# Fitting a helical minibinder to allophanate hydrolase subunit 1

How does a helix grip a surface made mostly of loops? That was the problem posed by this site on allophanate hydrolase subunit 1, from an unclassified Thalassotalea. Aromatic rings and prolines lay among charged side chains and backbone groups, so a binder had to cover greasy patches without stranding their polar neighbors.

The effects we will discuss came from predicted structures, and real binding may differ.

The target, possibly a single domain of the protein: MANHYPLKSFQALSETAILFCWAEIIDPQLNQCIHRCKQAIANKFTDIIVDIVCSYSSMIVHLQPPTTANTALLEDMVRHIKKSIELPSEANKVQSKLHHIDVYYGYDAGWDLAYMEQQCQLTLQDIIARHTAPTYQVFANGFMPGFAYMGIIDQQLILPRHSTPRTSIPKGAVAIAEQQTAIYPKASPGGWLILGQTAMSLITADELSPTPVLQAGDQVKFNAISEQQFVQQGGSVMTNNDAW

The starting binder, 63 residues long: MFKEIYEEIKKLPPKEFAIAFGRFIDENDMKYLFLPLEEREELLEVFQLMGEHNEELYLKARQ

Folding the sequences together gives this model.
Amino acid sequence: MANHYPLKSFQALSETAILFCWAEIIDPQLNQCIHRCKQAIANKFTDIIVDIVCSYSSMIVHLQPPTTANTALLEDMVRHIKKSIELPSEANKVQSKLHHIDVYYGYDAGWDLAYMEQQCQLTLQDIIARHTAPTYQVFANGFMPGFAYMGIIDQQLILPRHSTPRTSIPKGAVAIAEQQTAIYPKASPGGWLILGQTAMSLITADELSPTPVLQAGDQVKFNAISEQQFVQQGGSVMTNNDAW
Amino acid sequence: MFKEIYEEIKKLPPKEFAIAFGRFIDENDMKYLFLPLEEREELLEVFQLMGEHNEELYLKARQ
């Protein structure tokens, strides 16, 4: 029996934006399906689309003025989406990159590791093994350039955010919140649980056009490294000191 | 609506602002994914304003 993810609803959000929704779940196969639908729409309607934004379970199509979200266009897009779900085409296959990201998971860099050992009833080695074992999918780019929401983490690692956020989480902090993992591209306040640090830059070095390294639809595999390797890659361990 | 939150918390002392900004991030970072274009653009603008203000407060504290 073939798995598929039927479109659940669609509506015009404005004259130039159409929202398409699937079941409200976090599922990598659903996300891949949505990205195929994105590609199908982009391929078919190239000249009238400004942008297509995917989330975990939805897609928003932004139209190039003067094109508007009239009934005929909505029905035509729905028809192509449904075809893409039922009869996948090689032309709409998602092209994705696999990123290998080295992470130092020492207690000095992974500020919440000891807390996680207690809450999850796992050893440090178990936490590292479980966080590094999956190949994660980037579900969406975040509000901050370079911040990519990745999932789904091992069920035994699922924990809520801190109720009171830290005032400063360092650039390169590798973190989890609920079913997701992410890396802070820049120092920021926040409540995500910190497991480690990477020396990898999450924004490209192109000064004229800095862009996120991790793109929605890409995959990520974490690799545990020693503190020595982390420093050799240009990392400097940022300990849990409140900058304020 | 998001700009109103910024205008209120902007008045806070530096550490309190950083905590309030962190809560705003944690409450709204996923909301970005589900917003219509106009609200998403406002949210992104507010995130940027808060980030710039936080950095300004940090630099002043180091003088």
């Amino acid at each position: 029996m073939a798995n598929h993810y039927p479109l659940k609803s669609f509506q015009a959000l404005s004259e130039t934006a159409i929202l398409f929704c699937w079941a409200e779940i976090i599922d990598p196969q659903l996300n891949q399906c949505i990205h195929r639908c994105k590609q199908a729409i982009a391929n078919k309607f190239t000249d009238i689309i400004v942008d297509i934004v995917c989330s975990y379970s939805s897609m928003i199509v932004h139209l190039q003025p003067p094109t508007t979200a009239n009934t005929a266009l909505l029905e035509d897009m729905v028809r192509h989406i449904k075809k893409s779900i039922e009869l996948p085409s090689e032309a709409n296959k998602v092209q994705s990159k696999l990123h290998h990201i080295d992470v130092y998971y020492g207690y000095d860099a992974g500020w919440d590791l000891a807390y996680m050992e207690q809450q999850c009833q796992l050893t440090l080695q178990d936490i590292i093994a479980r966080h590094t074992a999956p190949t994660y999918q980037v579900f969406a780019n975040g509000f901050m350039p370079g911040f990519a929401y990745m999932g789904i983490i091992d069920q035994q690692l699922i924990l809520p955010r801190h109720s009171t956020p830290r005032t400063s989480i360092p650039k390169g902090a590798v973190a989890i919140a609920e079913q997701q993992t992410a890396i802070y591209p820049k120092a920021s306040p926040g409540g995500w649980l910190i497991l480690g640090q990477t020396a990898m830059s999450l924004i490209t070095a192109d000064e004229l056009s800095p862009t996120p390294v991790l793109q929605a639809g890409d995959q990520v595999k974490f690799n545990a490294i020693s503190e020595q390797q982390f420093v050799q890659q240009g990392g400097s361990v940022m300990t849990n000191n409140d900058a304020w | 609506m998001f700009k109103e939150i910024y205008e209120e918390i902007k008045k806070l002392p530096p550490k309190e602002f950083a905590i309030a900004f962190g809560r705003f991030i944690d409450e709204n970072d996923m909301k970005y994914l589900f917003l219509p274009l106009e609200e998403r653009e406002e949210l992104l603008e507010v995130f940027q304003l808060m980030g710039e203000h936080n950095e300004e407060l940090y630099l002043k504290a180091r003088q």

The binder met the target with its second and third helices. Each round made a substitution in the running best, initially this starting design, and was judged against it.

## Round 1: F34→I

For the F34→I variant, predicted affinity held steady. The binder's F34, on helix 2, had rested against the target's S55. Isoleucine only brushed the target's L13, S58 and I60, while the binder's P36 picked up the target's L13. The ring appeared dispensable, but we kept the starting design.

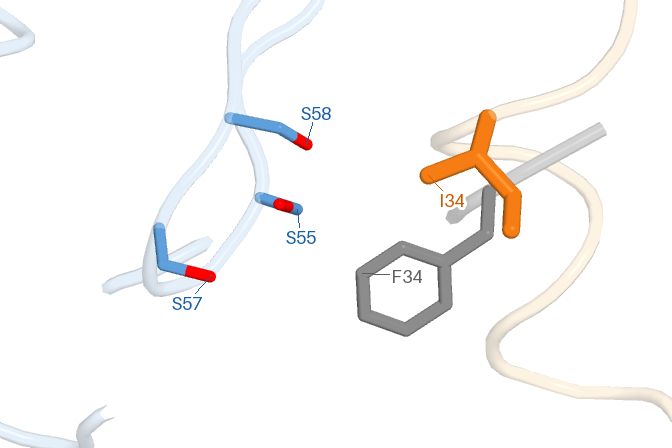
F34→I near the target's S55, S57 and S58, with the old side chain gray, the new one orange and target residues blue. Throughout, dashed lines are the polar contacts of just the one model drawn; the description keeps to bonds found in a majority of the models.

## Round 2: I19→L

The prediction flagged I19→L as possibly making no difference to affinity. On helix 2, isoleucine had lain against the target's P165 and T167. Leucine, the same size but branched differently, kept only T167. Losing the proline carried no evident cost, and I19 stayed.

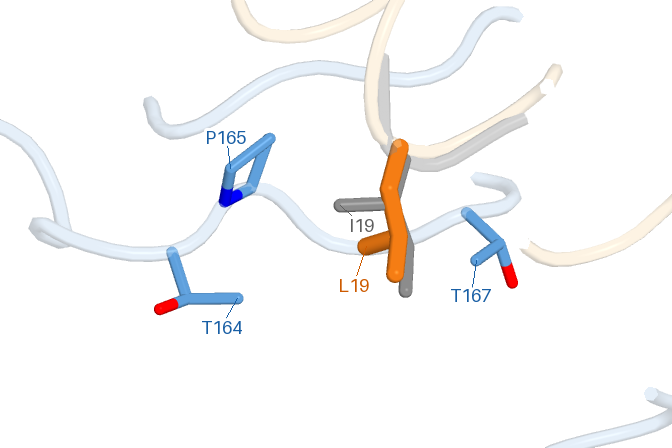
I19→L beside the target's T164, P165 and T167.

## Round 3: R40→V

Modelled binding remained comparable after R40→V. This helix 3 arginine had only grazed the target's V53 and H62, and valine found no lasting partner. Helix 2 traded some contacts for others, with no net benefit. The arginine seemed to contribute little in this pose, though it was retained.

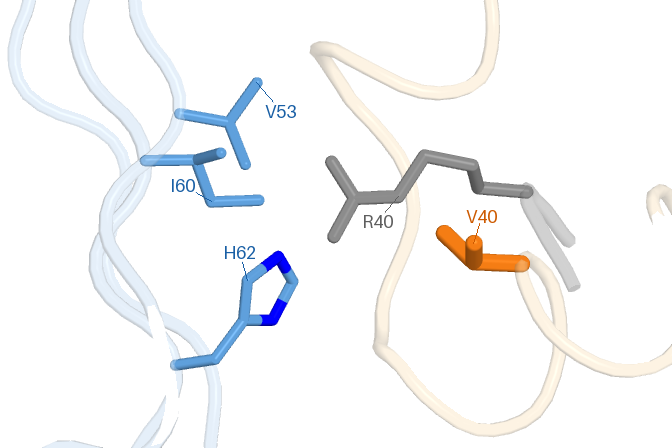
R40→V with the target's V53, I60 and H62.

## Round 4: Y58→I

After Y58→I, the binder was expected to bind as before. Both side chains reached from helix 3 to the target's W244, although the binder's M30 now lost the target's Y56. An aliphatic surface apparently served the tryptophan as well as a ring here. We continued with Y58.

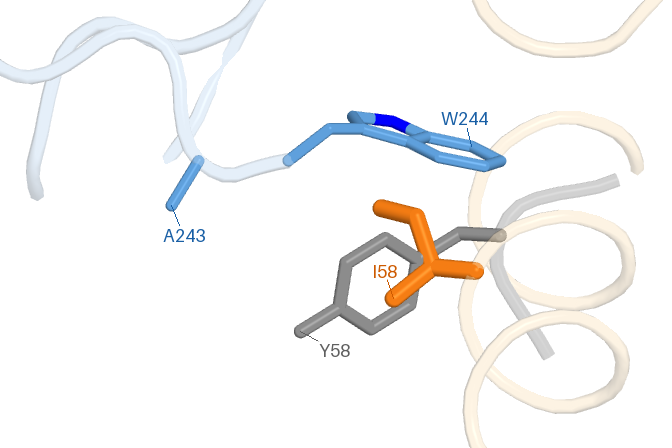
Y58→I next to the target's A243 and W244.

## Round 5: F47→I

The F47→I variant was predicted to bind less strongly, and was dropped. Isoleucine still met the target's F143 from helix 3, as phenylalanine had, but the backbone hydrogen bond between the binder's D29 and the target's Y149 disappeared. Perhaps the smaller, branched side chain covered F143 less well and let the neighboring helix shift.

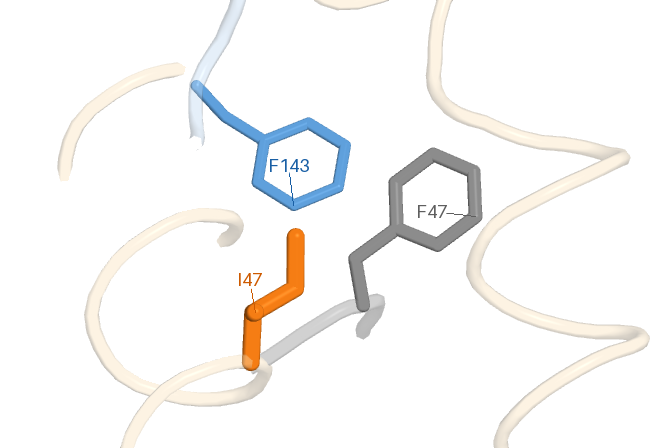
F47→I against the target's F143.

## Round 6: F34→L

With F34→L introduced, computed affinity held steady. Leucine exchanged the ring's contact with the target's S55 for one with its I60. As with isoleucine, a different hydrophobic shape found different neighbors to no advantage, and the running best stood.

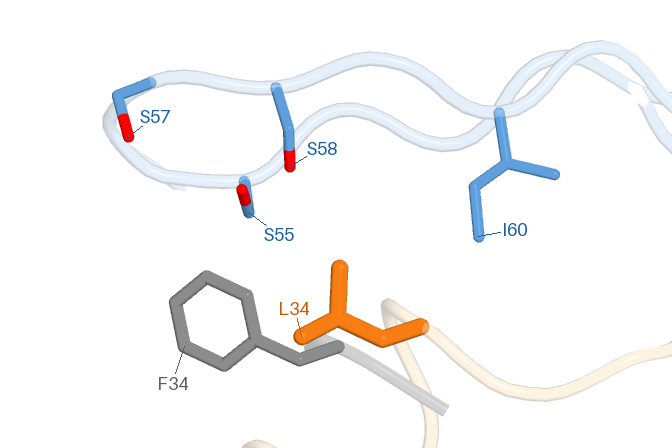
F34→L among the target's S55, S57, S58 and I60.

## Round 7: R62→V

For the R62→V variant, predicted affinity was about the same. Near the end of helix 3, arginine had hydrogen-bonded to the backbone of the target's A243, whereas valine made no stable contact. A bond near flexible chain ends may be worth little when water can replace it. R62 remained.

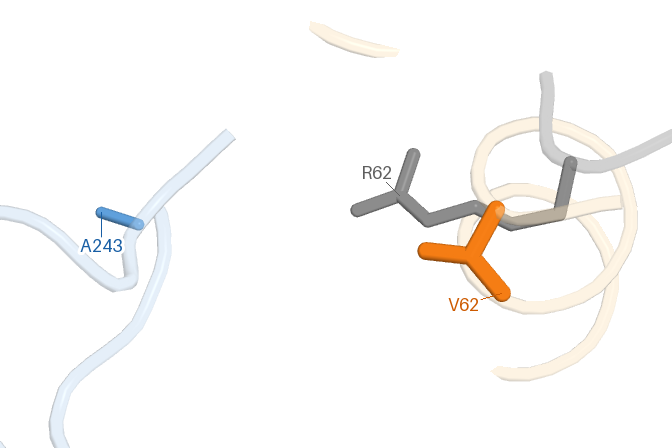
R62→V near the target's A243.

## Round 8: D26→N

D26→N registered as possibly neutral for predicted affinity. The helix 2 aspartate had formed a salt bridge with the target's R161 and a hydrogen bond to its G191 backbone. Asparagine gave up the charge but still lay against R161, kept the G191 bond and added one to the target's H162 backbone. That may have offset the lost bridge and some lost packing nearby. We kept D26.

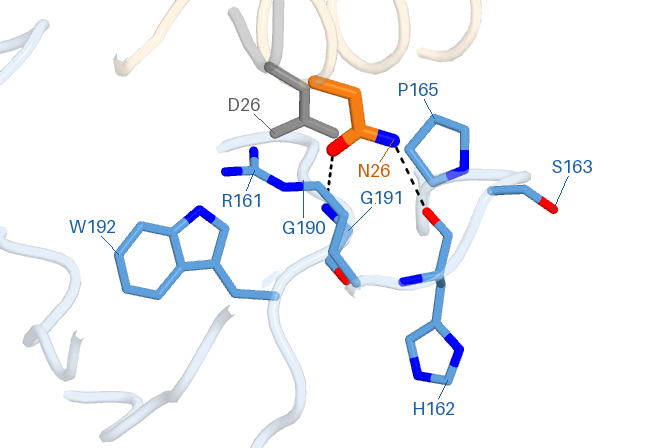
D26→N with the target's R161, H162, G190 and G191.

## Round 9: Q48→A

Computed binding remained comparable after Q48→A. Neither residue at this helix 3 position held on to the target, so trimming the side chain removed little. A hydrogen bond appeared between the binder's D29 and the target's W192, but the running best did not change.

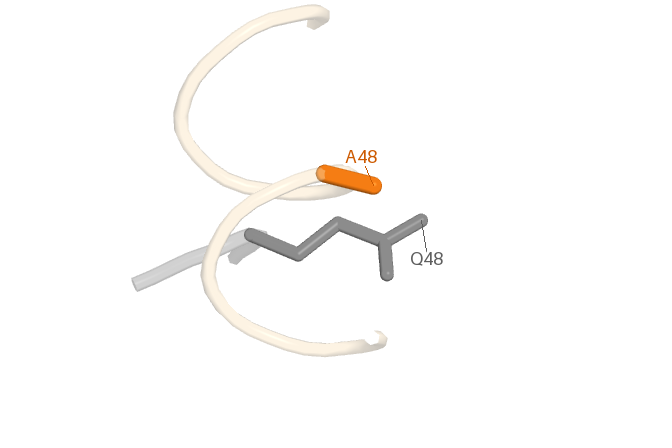
Q48→A, with no target residue close enough to be drawn.

## Round 10: A18→V

After A18→V, the binder was expected to bind more loosely. Alanine on helix 2 had nestled against the target's T167 and W244. Valine also reached the target's P189, but the binder's I19 lost T167. So why did a larger side chain not help? The space may have been too tight, and valine suits helices less well than alanine. A18 stayed.

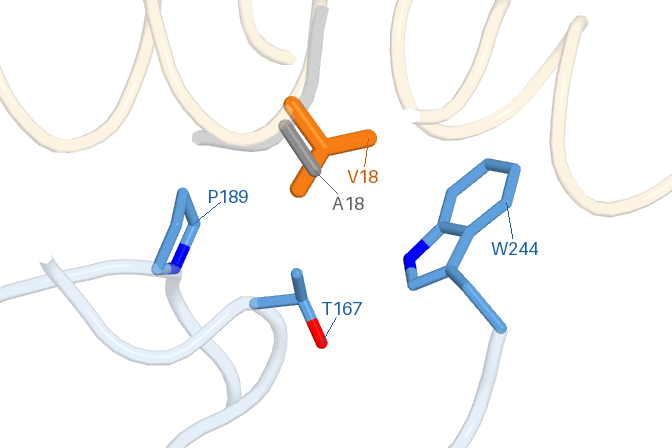
A18→V among the target's T167, P189 and W244.

## Round 11: F21→E

The F21→E variant was predicted to bind about as strongly. Glutamate on helix 2 lay against the target's P189, as the ring had, presumably using its methylene groups. The binder's I25 lost that proline and its D29 lost packing with the target's Y149, without evident penalty. We retained F21.

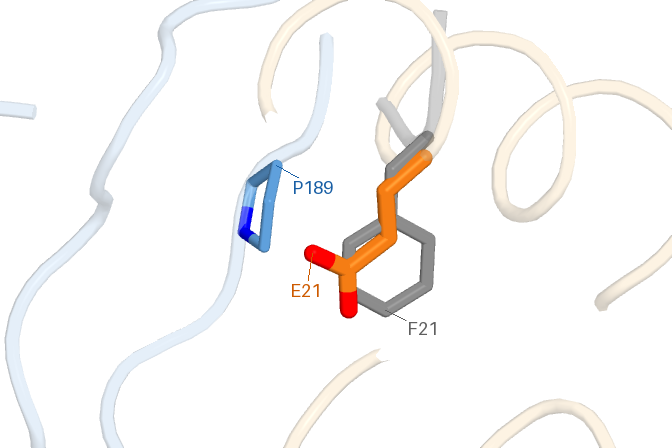
F21→E beside the target's P189.

## Round 12: D29→E

With D29→E introduced, predicted affinity rose. The helix 2 aspartate had contacted the target's F143 and Y149, with a backbone hydrogen bond to Y149 and a salt bridge to the target's R161. Glutamate kept the bridge, and both packed against and hydrogen-bonded to the target's Y149 and W192. Its extra methylene plausibly brought the carboxylate within better reach of these donors. Amid other shifts, the binder's L43 gained F143. This became the running best.

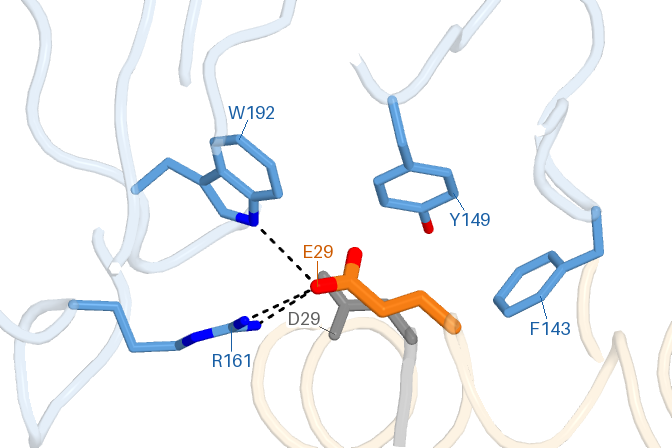
D29→E with the target's F143, Y149, R161 and W192.

## Round 13: E29→K

For the E29→K variant, predicted affinity declined sharply. Glutamate had tied together the target's Y149, R161 and W192; with lysine, the binder could not be placed reliably at all. We therefore had no new contacts to read, but a positive charge would be expected to repel R161 and could not accept those hydrogen bonds. E29 stayed.

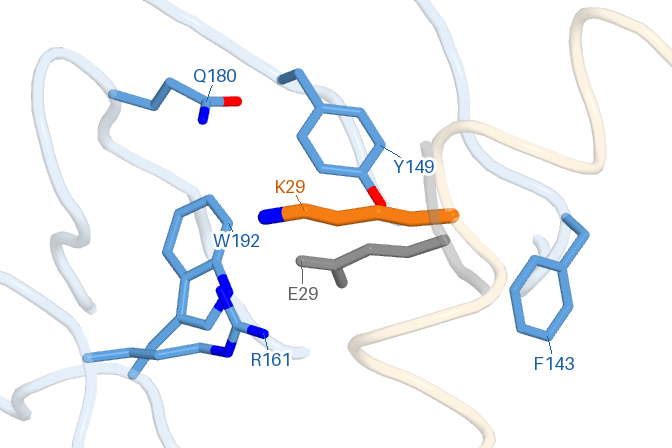
E29→K with the target's F143, Y149, R161, Q180 and W192.

## Round 14: R40→F

The prediction flagged R40→F as a possible loss of affinity. In the current running best, the binder's R40 formed a salt bridge with the target's D51. Phenylalanine found no stable partner, and the binder's L33 moved from the target's S55 and A140 to its Y56. The lost bridge may explain the decline, since valine had been tolerated when that bridge was absent, though the bulky ring could also have mattered. We kept R40.

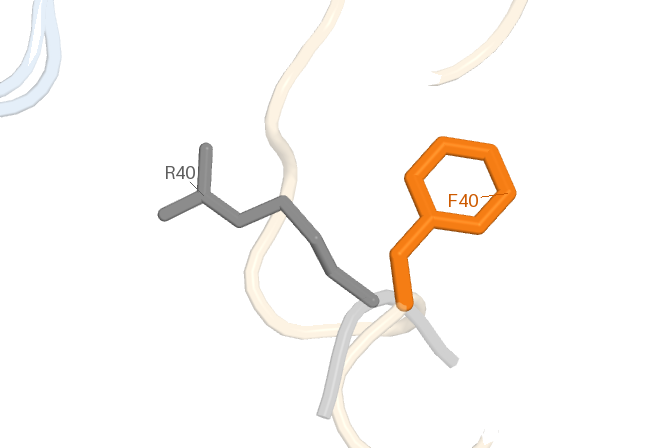
R40→F, with the old binder laid onto the new pose and no target residue close enough to be drawn.

## Round 15: N54→Y

Modelled binding improved after N54→Y. From helix 3, asparagine had scarcely reached the target's P189 and W244. Tyrosine pressed against both, along with the target's T167 and S188, and hydrogen-bonded to the T167 backbone. The ring seemed to fill vacant space while its hydroxyl found a partner. Helix 2 also traded contacts, with A18 regaining the target's W244. Y54 joined E29 in the running best.

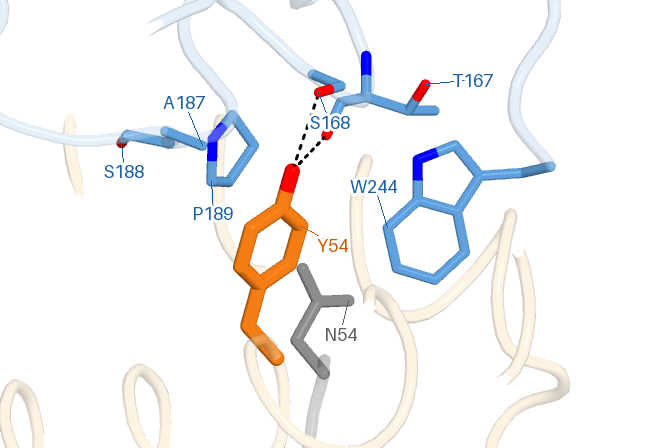
N54→Y among the target's T167, S188, P189 and W244.

## Round 16: L33→F

After L33→F, the binder was expected to bind tighter. Leucine on helix 2 had been resting on the target's S55. Phenylalanine instead spread across the target's Y56, A140, N141, G142 and Y149, suggesting that a broad, flat ring fitted this partly aromatic patch better. Elsewhere, the binder's F47 reached the target's M144, and the binder's E55 formed a salt bridge with the target's K186. F33 was carried forward.

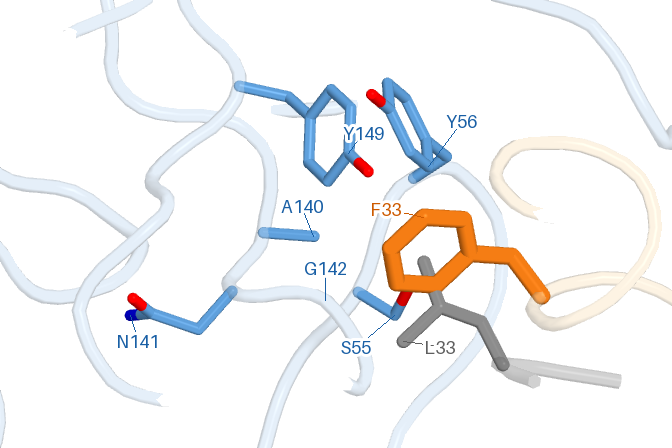
L33→F with the target's S55, Y56, A140, N141, G142 and Y149.

## Round 17: F34→Y

The F34→Y variant was predicted to bind about as strongly. By now, the binder's F34 only skimmed the target's S57. Tyrosine lay against the target's L19, S55 and S58 and hydrogen-bonded to both serines. The contacts alone did not explain why this brought no gain, although it matched the earlier indifference at this position. F34 remained.

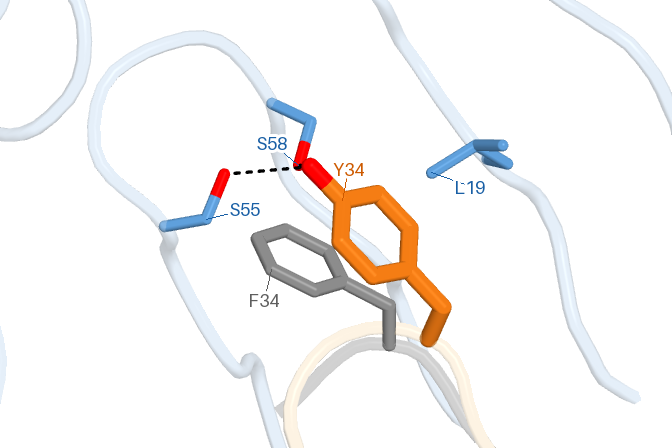
F34→Y near the target's L19, S55 and S58, with the old binder laid onto the new pose.

## Round 18: L57→M

With L57→M introduced, computed affinity held steady. Leucine on helix 3 had touched the target's W244, but methionine settled on nothing, and the binder's P14, A18 and Y54 lost that tryptophan too. The binder's Y58 gained packing and a hydrogen bond with the target's T167, perhaps compensating. We kept L57.

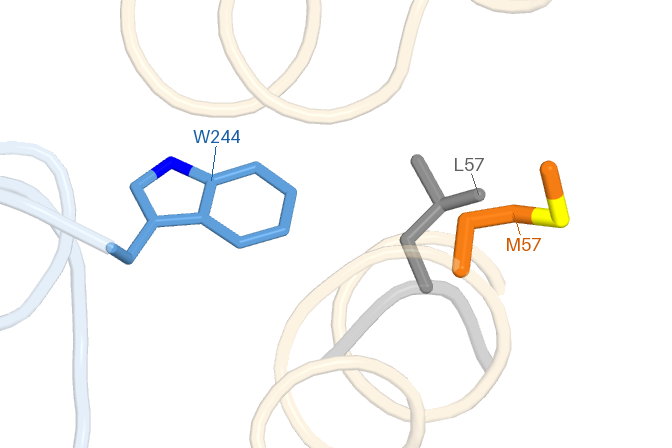
L57→M beside the target's W244.

## D29→E/L33→F/N54→Y

The best design overall carried D29→E/L33→F/N54→Y. It was predicted to bind far better than the starting design, with a confidently modelled interface.

Its sequence: MFKEIYEEIKKLPPKEFAIAFGRFIDENEMKYFFLPLEEREELLEVFQLMGEHYEELYLKARQ

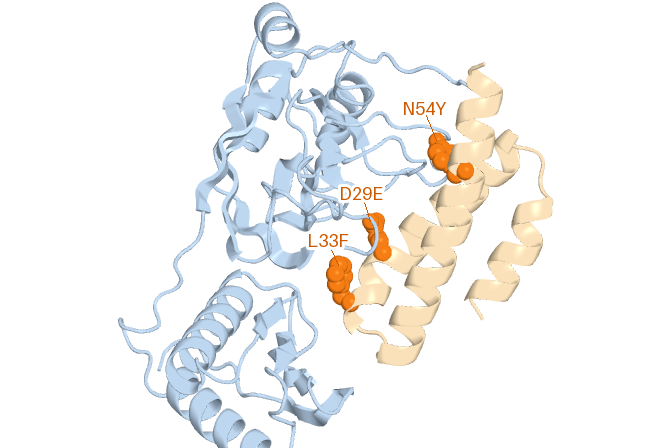
The whole final complex, with the target pale blue, the binder pale orange and the substituted side chains as orange spheres.

So what did this target want? The predictions favored an acid at binder position 29, preferably glutamate, to join the target's R161, Y149 and W192. They favored phenylalanine at binder position 33, across the target's Y56, Y149 and A140–G142, and tyrosine at binder position 54, against the target's P189 and W244 and bonded to its T167 backbone. Around those anchors, they preferred a small alanine at binder position 18 and phenylalanine at binder position 47, facing the target's F143.

Binder positions 19, 21, 26, 34, 48, 57, 58 and 62 tolerated the substitutions tried, with no predicted gain. The predictions argued against valine at binder position 18, isoleucine at 47, phenylalanine in place of the salt-bridging R40 and, most strongly, a positive charge at 29.